Side-chain replacements in a minibinder against a bacterial thioesterase

Target, a bacterial thioesterase or one domain of it: MTLTFIEPVHTFQVDFAGVVSNIVYVQWMEIGRTKLLEAVGLPVATMLEQGLVPVLVHTEIDYRRPYRLGEAAHIELWISELRNTSAQIDFRFSGPDGTLRATGRQVGLFVSYPDLHPHRLTAEQRARFEAYVHQP

Starting binder, 70 residues: MDEFERAYEEAARAIREAFPDVQLVAEEHAADEDEAYYFAKFEKGDLIILLYVEEDLRTGRIKPFFRIFQ

Predicted starting complex, target first:
């Protein structure tokens, strides 16, 4: 499955050139990961109760075509690789017509809380993510 | 020393060179059939550095990652 959502462009998100600031894409990706965790039944509060937190360790973004004030970002994300202690999440940013605007990739490490040591996903935890894993 | 261990040792050395007073407080090497990682946690006061180097044993791909907290 692919998770999809829409984020409107707000006035505080545009640069002096009238286009969406590069850092806003990072914020949109964080919103997407939060929604993915919710969709798989492991919202951050639930993960904390299980002694587990995701830690972001890598971000890549390719900016191809900007967003402007008055537009909305159409955002798709999926898990491109699920490991025992980490996950890679891919993002596609498009306009309302489906035209590509940007791509993103992030890697999250699963660690125990509060000691921040790598934590192997249980079979139950792993199974919750599998619906969003894309085959290579 | 193999390429995976070398990648970890080089990354750990780079961290110690960039942050000469950090202390190694945890270290682990773990592996199963398909996956392996090296992990290190460095600390200095409120500074925490996590080093995580993973290997995909099926493809041989090695990826180092780190995260800094303050």
């Amino acid at each position: 499955m692919t998770l999809t959502f829409i984020e409107p462009v707000h006035t505080f998100q545009v640069d002096f050139a009238g286009v969406v600031s590069n850092i806003v894409y990072v914020q949109w990706m964080e919103i997407g990961r939060t929604k993915l965790l919710e969709a798989v039944g492991l919202p951050v509060a639930t993960m904390l109760e299980q002694g587990l937190v995701p830690v972001l360790v890598h971000t890549e973004i390719d900016y191809r075509r900007p967003y402007r004030l008055g537009e909305a970002a159409h955002i798709e994300l999926w898990i491109s690789e699920l490991r025992n202690t980490s996950a890679q999440i891919d993002f596609r940013f498009s306009g309302p017509d489906g035209t590509l605007r940007a791509t993103g990739r992030q890697v999250g490490l699963f660690v125990s809380y509060p000691d921040l040591h790598p934590h192997r996903l249980t079979a139950e935890q792993r199974a919750r993510f599998e619906a969003y894993v894309h085959q290579p | 020393m193999d390429e995976f261990e070398r990648a970890y040792e080089e990354a750990a050395r780079a961290i110690r060179e960039a942050f000469p007073d950090v202390q190694l407080v945890a270290e682990e090497h773990a592996a199963d059939e398909d996956e392996a990682y090296y992990f290190a946690k460095f600390e200095k006061g409120d500074l925490i550095i996590l080093l995580y180097v993973e290997e995909d044993l099926r493809t041989g791909r090695i990826k180092p990652f780190f995260r800094i907290f303050q």

The site on the target combines strands and loops. It offers hydrophobic side chains (Val55, Leu56, Val57, Val107, Leu109), a polar stretch (Glu81, Arg83, Asn84, Thr85, Ser86, Gln88) and a segment from Asp115 to Arg120. The binder faces it with four strands. Every structure here, and every gain, loss or tie, is a computational estimate rather than a measurement.

All replacements are in the binder. Each candidate is made from the running best, initially the starting binder, and compared with it.

1. Do E35L, A36M, F66Y and R67D together leave binding unchanged? Glu35 rests against target Arg83 and Asn84, hydrogen bonding to the latter. Arg67 lies on target Val55 and bonds to the Leu56 backbone. Ala36 and Phe66 only graze the target. Result: No, predicted binding goes down. No reliable pose emerges. Losing the hydrogen bonds at 35 and 67 may matter, but no replacement is isolated.

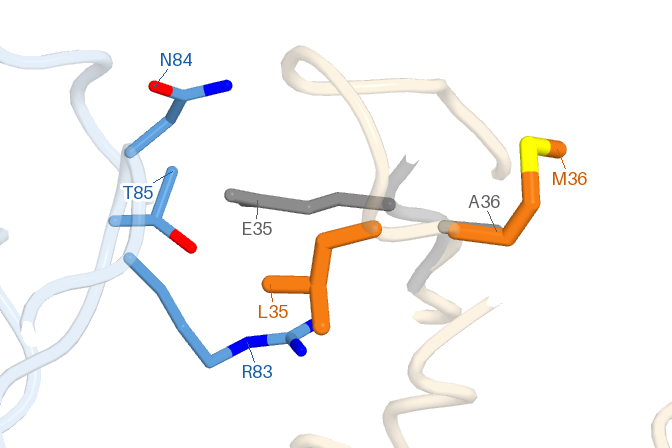
E35L and A36M, laid onto the earlier design's pose near target Arg83, Asn84 and Thr85, with old side chains gray, new ones orange and target residues blue. In every panel, a dashed line is a polar contact in that particular model; the text goes by what most predictions agree on, which may be fewer bonds.

2. What's the binding verdict on E54Y, E55D, D56E and F66M? Glu54 forms a salt bridge with target Arg83 and a hydrogen bond with Ser86. Glu55 bonds to Arg83 through backbone, Asp56 sits near target Glu81, and Phe66 brushes target Val57. Result: Unfavorable, with weaker predicted binding. The pose shifts: Tyr54 meets target Val57, while Asp55 and Glu56 pair with target Arg83 and Arg105. These gains apparently fail to offset the loss of Glu54's bonds and others, including binder Arg61's bridge to Glu81.

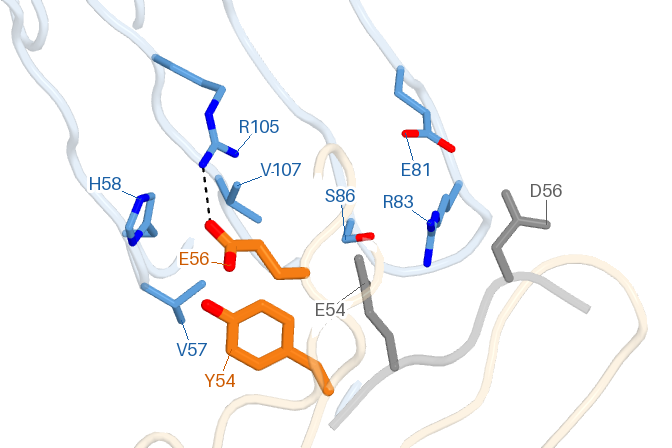
E54Y and D56E near target Val57, Glu81, Arg83, Ser86 and Arg105.

3. Should the candidate with E35A, F39Y, E55Y and R67M bind worse than the running best? Phe39 sits against target His117 and Pro118, Glu35 and Glu55 engage target Arg83, and Arg67 bonds to the target's Leu56 backbone. Result: Yes, it is predicted to bind far worse. Its placement is uncertain. Alanine and methionine cannot make the side-chain hydrogen bonds they replace, which may contribute.

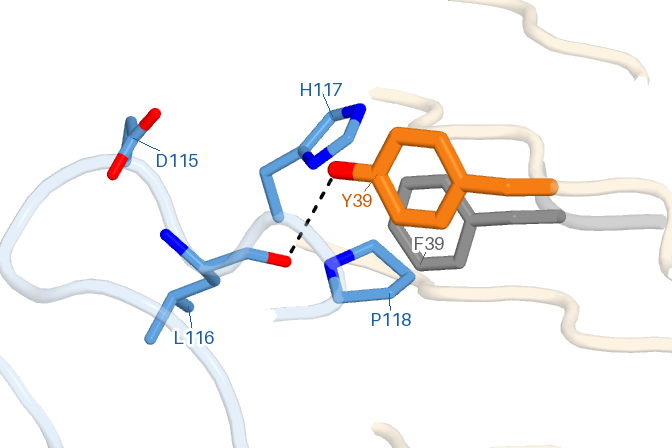
F39Y beside target Asp115, Leu116, His117 and Pro118.

4. Is binding unchanged by E35R, Y52A, R61I and F65Y? Glu35 lies by target Arg83, and Arg61 pairs with target Glu81. Tyr52 bonds to target Thr85 and touches Leu109, while Phe65 covers target Val57, His58 and Val107. Result: No, predicted binding drops sharply. There is no trustworthy pose. A positive charge beside Arg83, a lost ring and a lost salt bridge are all plausible causes.

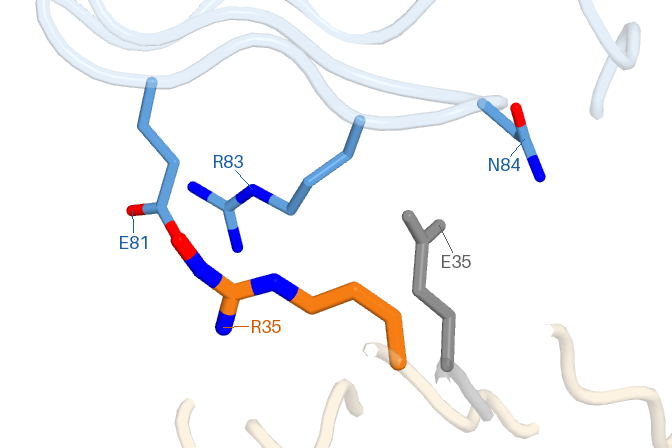
E35R near target Glu81, Arg83 and Asn84.

5. What's the verdict on E35A, Y52I, E54V and F65I? Both glutamates lie against target Arg83, Tyr52 meets target Thr85 and Leu109, and Phe65 covers target Val57, His58 and Val107. Result: Unfavorable, with much weaker predicted binding. The binder has no dependable placement. Small aliphatic side chains probably supply neither the acids' polar bonds nor the rings' broad surfaces.

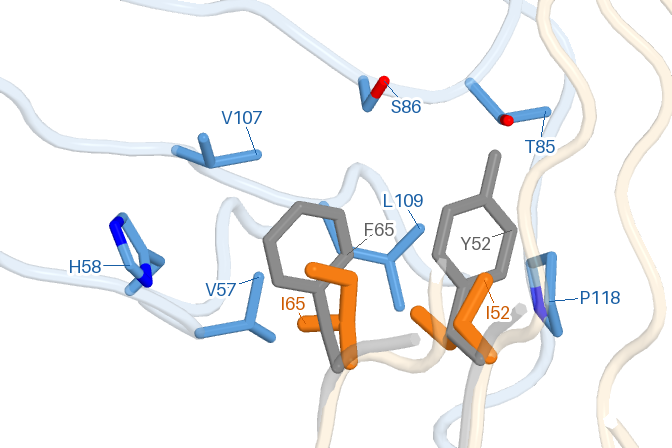
Y52I and F65I, laid onto the earlier design's pose near target Val57, His58, Thr85, Val107 and Leu109.

6. Should the K63R candidate bind worse than the running best? Lys63 makes only glancing contact with target Gln88. Result: No, it is predicted to bind better, and becomes the running best. Arg63 forms a salt bridge with target Glu81 and a hydrogen bond with Gln88, and binder Tyr52 settles against target Ser86. Arginine's longer reach and broad guanidinium group probably let it serve two partners at once.

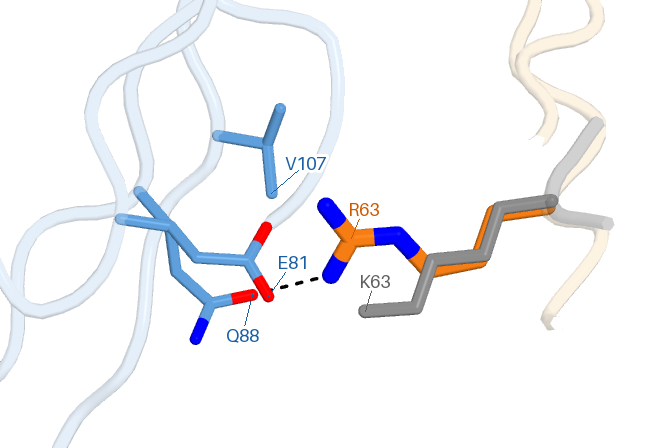
K63R with target Glu81, Gln88 and Val107.

7. Does R67F leave binding unchanged? Arg67 lies along target Val55 and donates a hydrogen bond to the Leu56 backbone. Result: No, predicted binding falls steeply. Phe67 touches both residues but cannot make that bond. Binder Phe69 also loses target Val55, and Tyr52 loses target Ser86. Despite its hydrophobic surroundings, this position seems to need a flexible chain with a donor at its tip.

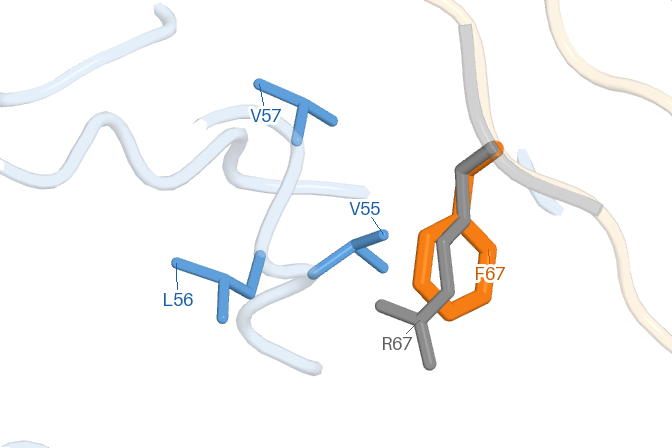
R67F with target Val55, Leu56 and Val57.

8. What's the binding verdict on R67K? Again the starting point is Arg67, resting on target Val55 and bonded to the Leu56 backbone. Result: Indifferent, with no real predicted change, so the running best stays. Lys67 keeps both interactions, suggesting that either long, basic side chain can do this job.

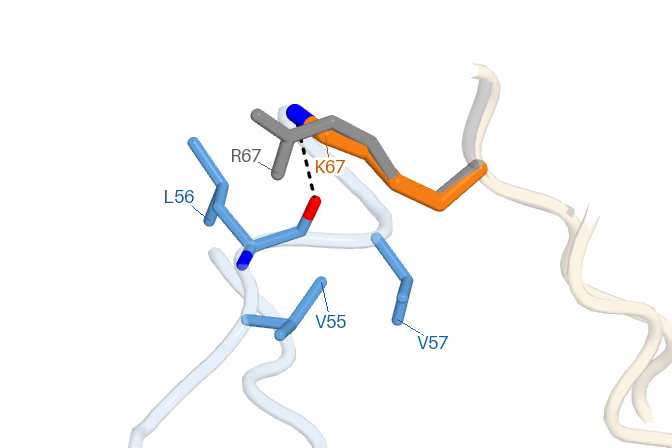
R67K with target Val55, Leu56 and Val57.

9. Should the D21G candidate bind worse than the running best? Asp21 sits in a binder loop, without lasting target contact. Result: No, predicted binding is about the same, and the replacement is not kept. Gly21 is likewise off the interface, and the loop apparently tolerates the extra flexibility.

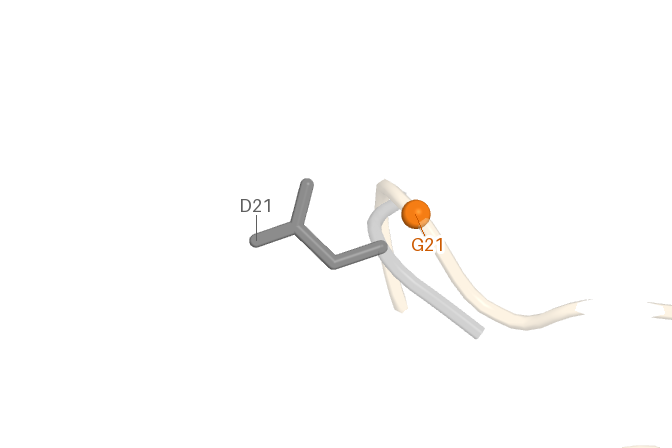
D21G, with no target residue near enough to draw.

10. Do I15V, F19H, L57K and R67K leave binding unchanged? Ile15, in the binder's helix, and Phe19 and Leu57, in loops, make no sustained target contact. Arg67 meets target Val55 and the Leu56 backbone. Result: No, predicted binding goes up, and all four enter the running best. Lys67 preserves arginine's contacts, and the others remain off the interface. Since R67K alone is neutral, the gain presumably involves some of the other three, but the contacts do not explain it.

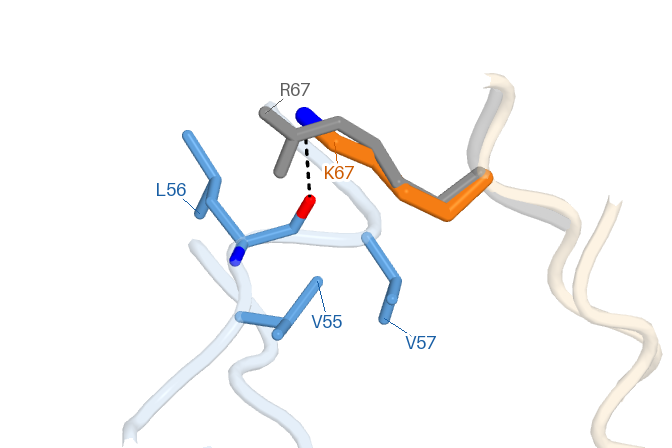
R67K with target Val55, Leu56 and Val57.

11. What's the verdict on Y37Q, Y52L, E55Q and R61N? Tyr37 leans on target Thr85 and Pro118, and Tyr52 on target Thr85, Ser86 and Leu109. Glu55 bonds to target Arg83 through backbone, and Arg61 pairs with target Glu81. Result: Unfavorable, with far weaker predicted binding. Leu52 retains only Leu109, both glutamines merely skim the target, and Asn61 loses contact. The combined loss of packing and polar bonds is the likely cause.

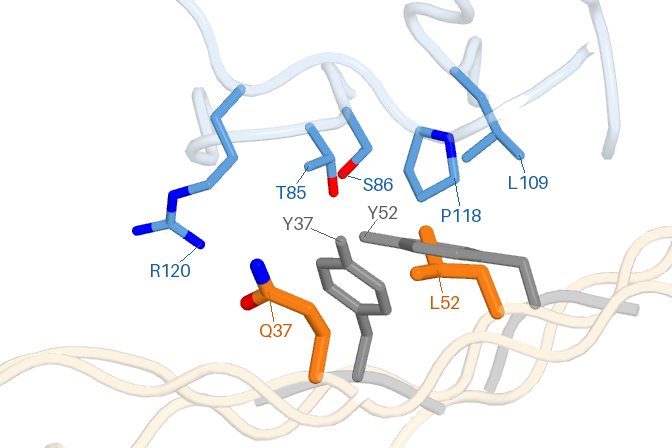
Y52L and Y37Q near target Thr85, Ser86, Leu109, Pro118 and Arg120.

12. Should the candidate with A26V, E35Y, F65H and K67R bind worse? Ala26 grazes target His117, and Glu35 now has a salt bridge with target Arg83. Phe65 covers target Val57, His58 and Val107, and Lys67 bonds to the target's Leu56 backbone. Result: Yes, far worse than the running best in the prediction. No convincing pose is found. Arginine works at 67 in earlier designs, so suspicion falls mainly on the lost acid and the more polar ring.

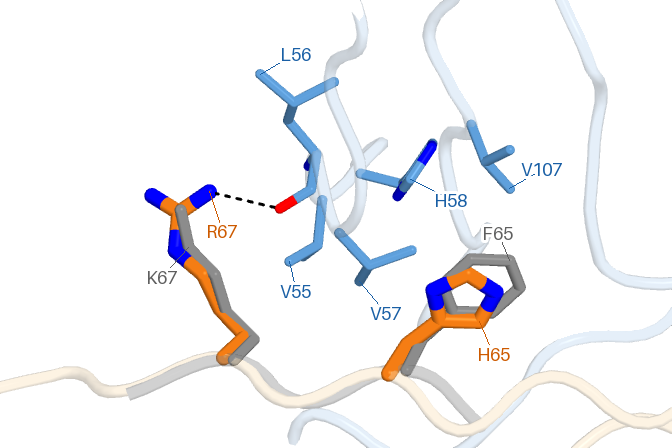
F65H and K67R near target Val55, Leu56, Val57, His58 and Val107.

13. Is binding unchanged by E55Y, R63A, F65G and K67D? Glu55 engages target Arg83, and Arg63 holds target Glu81 and Gln88. Phe65 and Lys67 together span target Val55 to His58. Result: No, predicted binding goes down greatly. The pose is unresolved. Three neighboring side chains on the binder's fourth strand are shortened or removed, probably leaving that edge little grip.

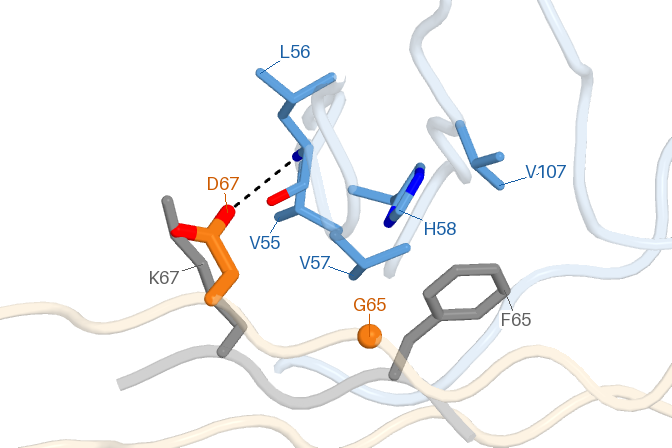
K67D and F65G near target Val55, Leu56, Val57, His58 and Val107.

14. What's the verdict on K41I, F65V, K67S and F69H? Lys41 and Lys67 bond to the target backbone at Asp115 and Leu56, respectively. Phe65 covers target Val57, His58 and Val107, and Phe69 touches target Val55 and Leu116. Result: Unfavorable, with much weaker predicted binding. The complex cannot be modelled reliably. Isoleucine has no side-chain donor, serine has little reach and valine covers less surface, any of which could contribute.

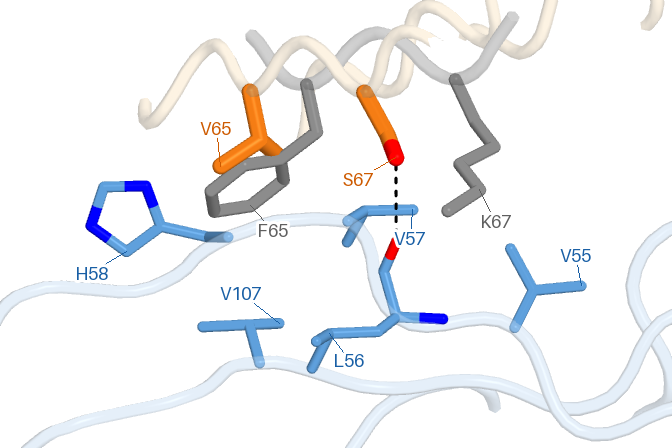
F65V and K67S near target Val55, Leu56, Val57, His58 and Val107.

15. Should the candidate with D46N, F66V, F69L and Q70N bind worse? Phe69 rests on target Val55 and Leu116, Phe66 brushes target Val57, and the loop residues Asp46 and Gln70 have no persistent contact. Result: No, it is expected to bind about as well as the running best, which stays. Val66 still brushes Val57, while Leu69 only grazes Leu116. The ring at 69 therefore seems dispensable, at least in this combination.

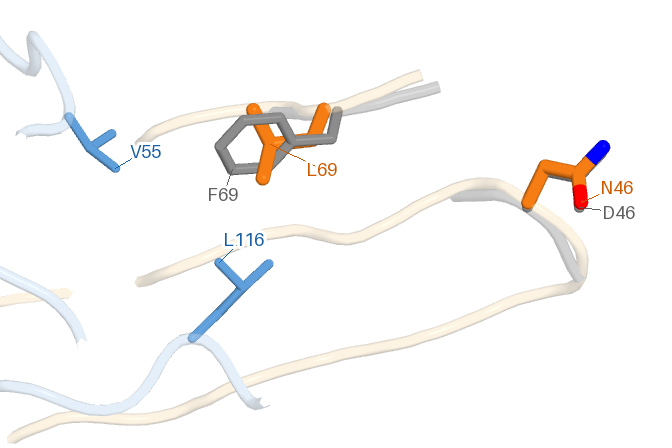
F69L and D46N, with target Val55 and Leu116.

16. Do E35Q, K41R, E54S and F69W leave binding unchanged? Both glutamates form salt bridges with target Arg83. Lys41 bonds to the target's Asp115 backbone, and Phe69 meets target Val55 and Leu116. Result: No, predicted binding drops substantially. Arg41 and Trp69 preserve their contacts, but Gln35 merely rests on Arg83 and Ser54 hardly reaches it. Binder Asp56 and Arg63 also lose their bridges to target Arg83 and Glu81. Removing the two acids probably unravels this charged network.

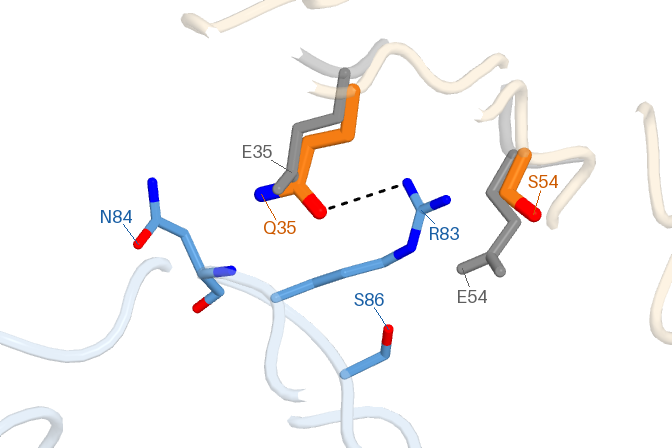
E35Q and E54S near target Arg83, Asn84 and Ser86.

17. What's the binding verdict on E54M? Glu54 lies against target Arg83, pairs with its charge and bonds to Ser86, although it also sits near the like-charged target Glu81. Result: Unfavorable, with far weaker predicted binding. Met54 still touches Arg83 but makes neither bond. Binder Arg63 loses its bridge to Glu81, and Tyr52 loses Ser86. The carboxylate seems to organize its surroundings, outweighing any repulsion from Glu81.

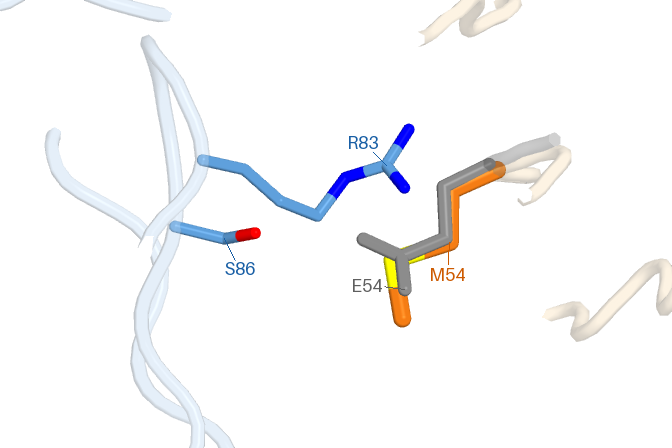
E54M with target Arg83 and Ser86.

The overall best is candidate 10, carrying I15V, F19H, L57K, K63R and R67K. It has a confidently modelled interface and is predicted to bind far better than the starting binder.

Final binder: MDEFERAYEEAARAVREAHPDVQLVAEEHAADEDEAYYFAKFEKGDLIILLYVEEDKRTGRIRPFFKIFQ

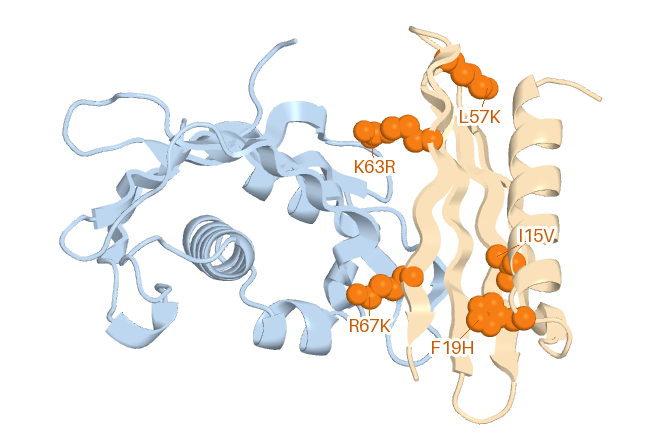
The whole final complex, with the target pale blue, the binder pale orange and side chains that differ from the start as orange spheres.

What does this target want? The predictions favor complementary charges around its Glu81 and Arg83. Single replacements support glutamate over methionine at binder position 54, and arginine over lysine at 63, where it reaches target Glu81 and Gln88. Binder Glu35, Asp56 and Arg61 complete this network. At 67, the predictions favor lysine or arginine, which can lie across target Val55 and bond to the Leu56 backbone.

The modelled packing comes largely from binder rings: Phe65 on target Val57, His58 and Val107, Tyr52 on target Thr85, Ser86 and Leu109, and Tyr37 and Phe39 around target Pro118. Keeping them is the safer choice, though none is tested alone. Binder positions 21, 46, 66, 69 and 70 appear more tolerant.

The predictions argue against removing the acids beside target Arg83, shrinking several interface rings or charged side chains together, and trading a hydrogen bond for hydrophobic contact at binder position 54 or 67.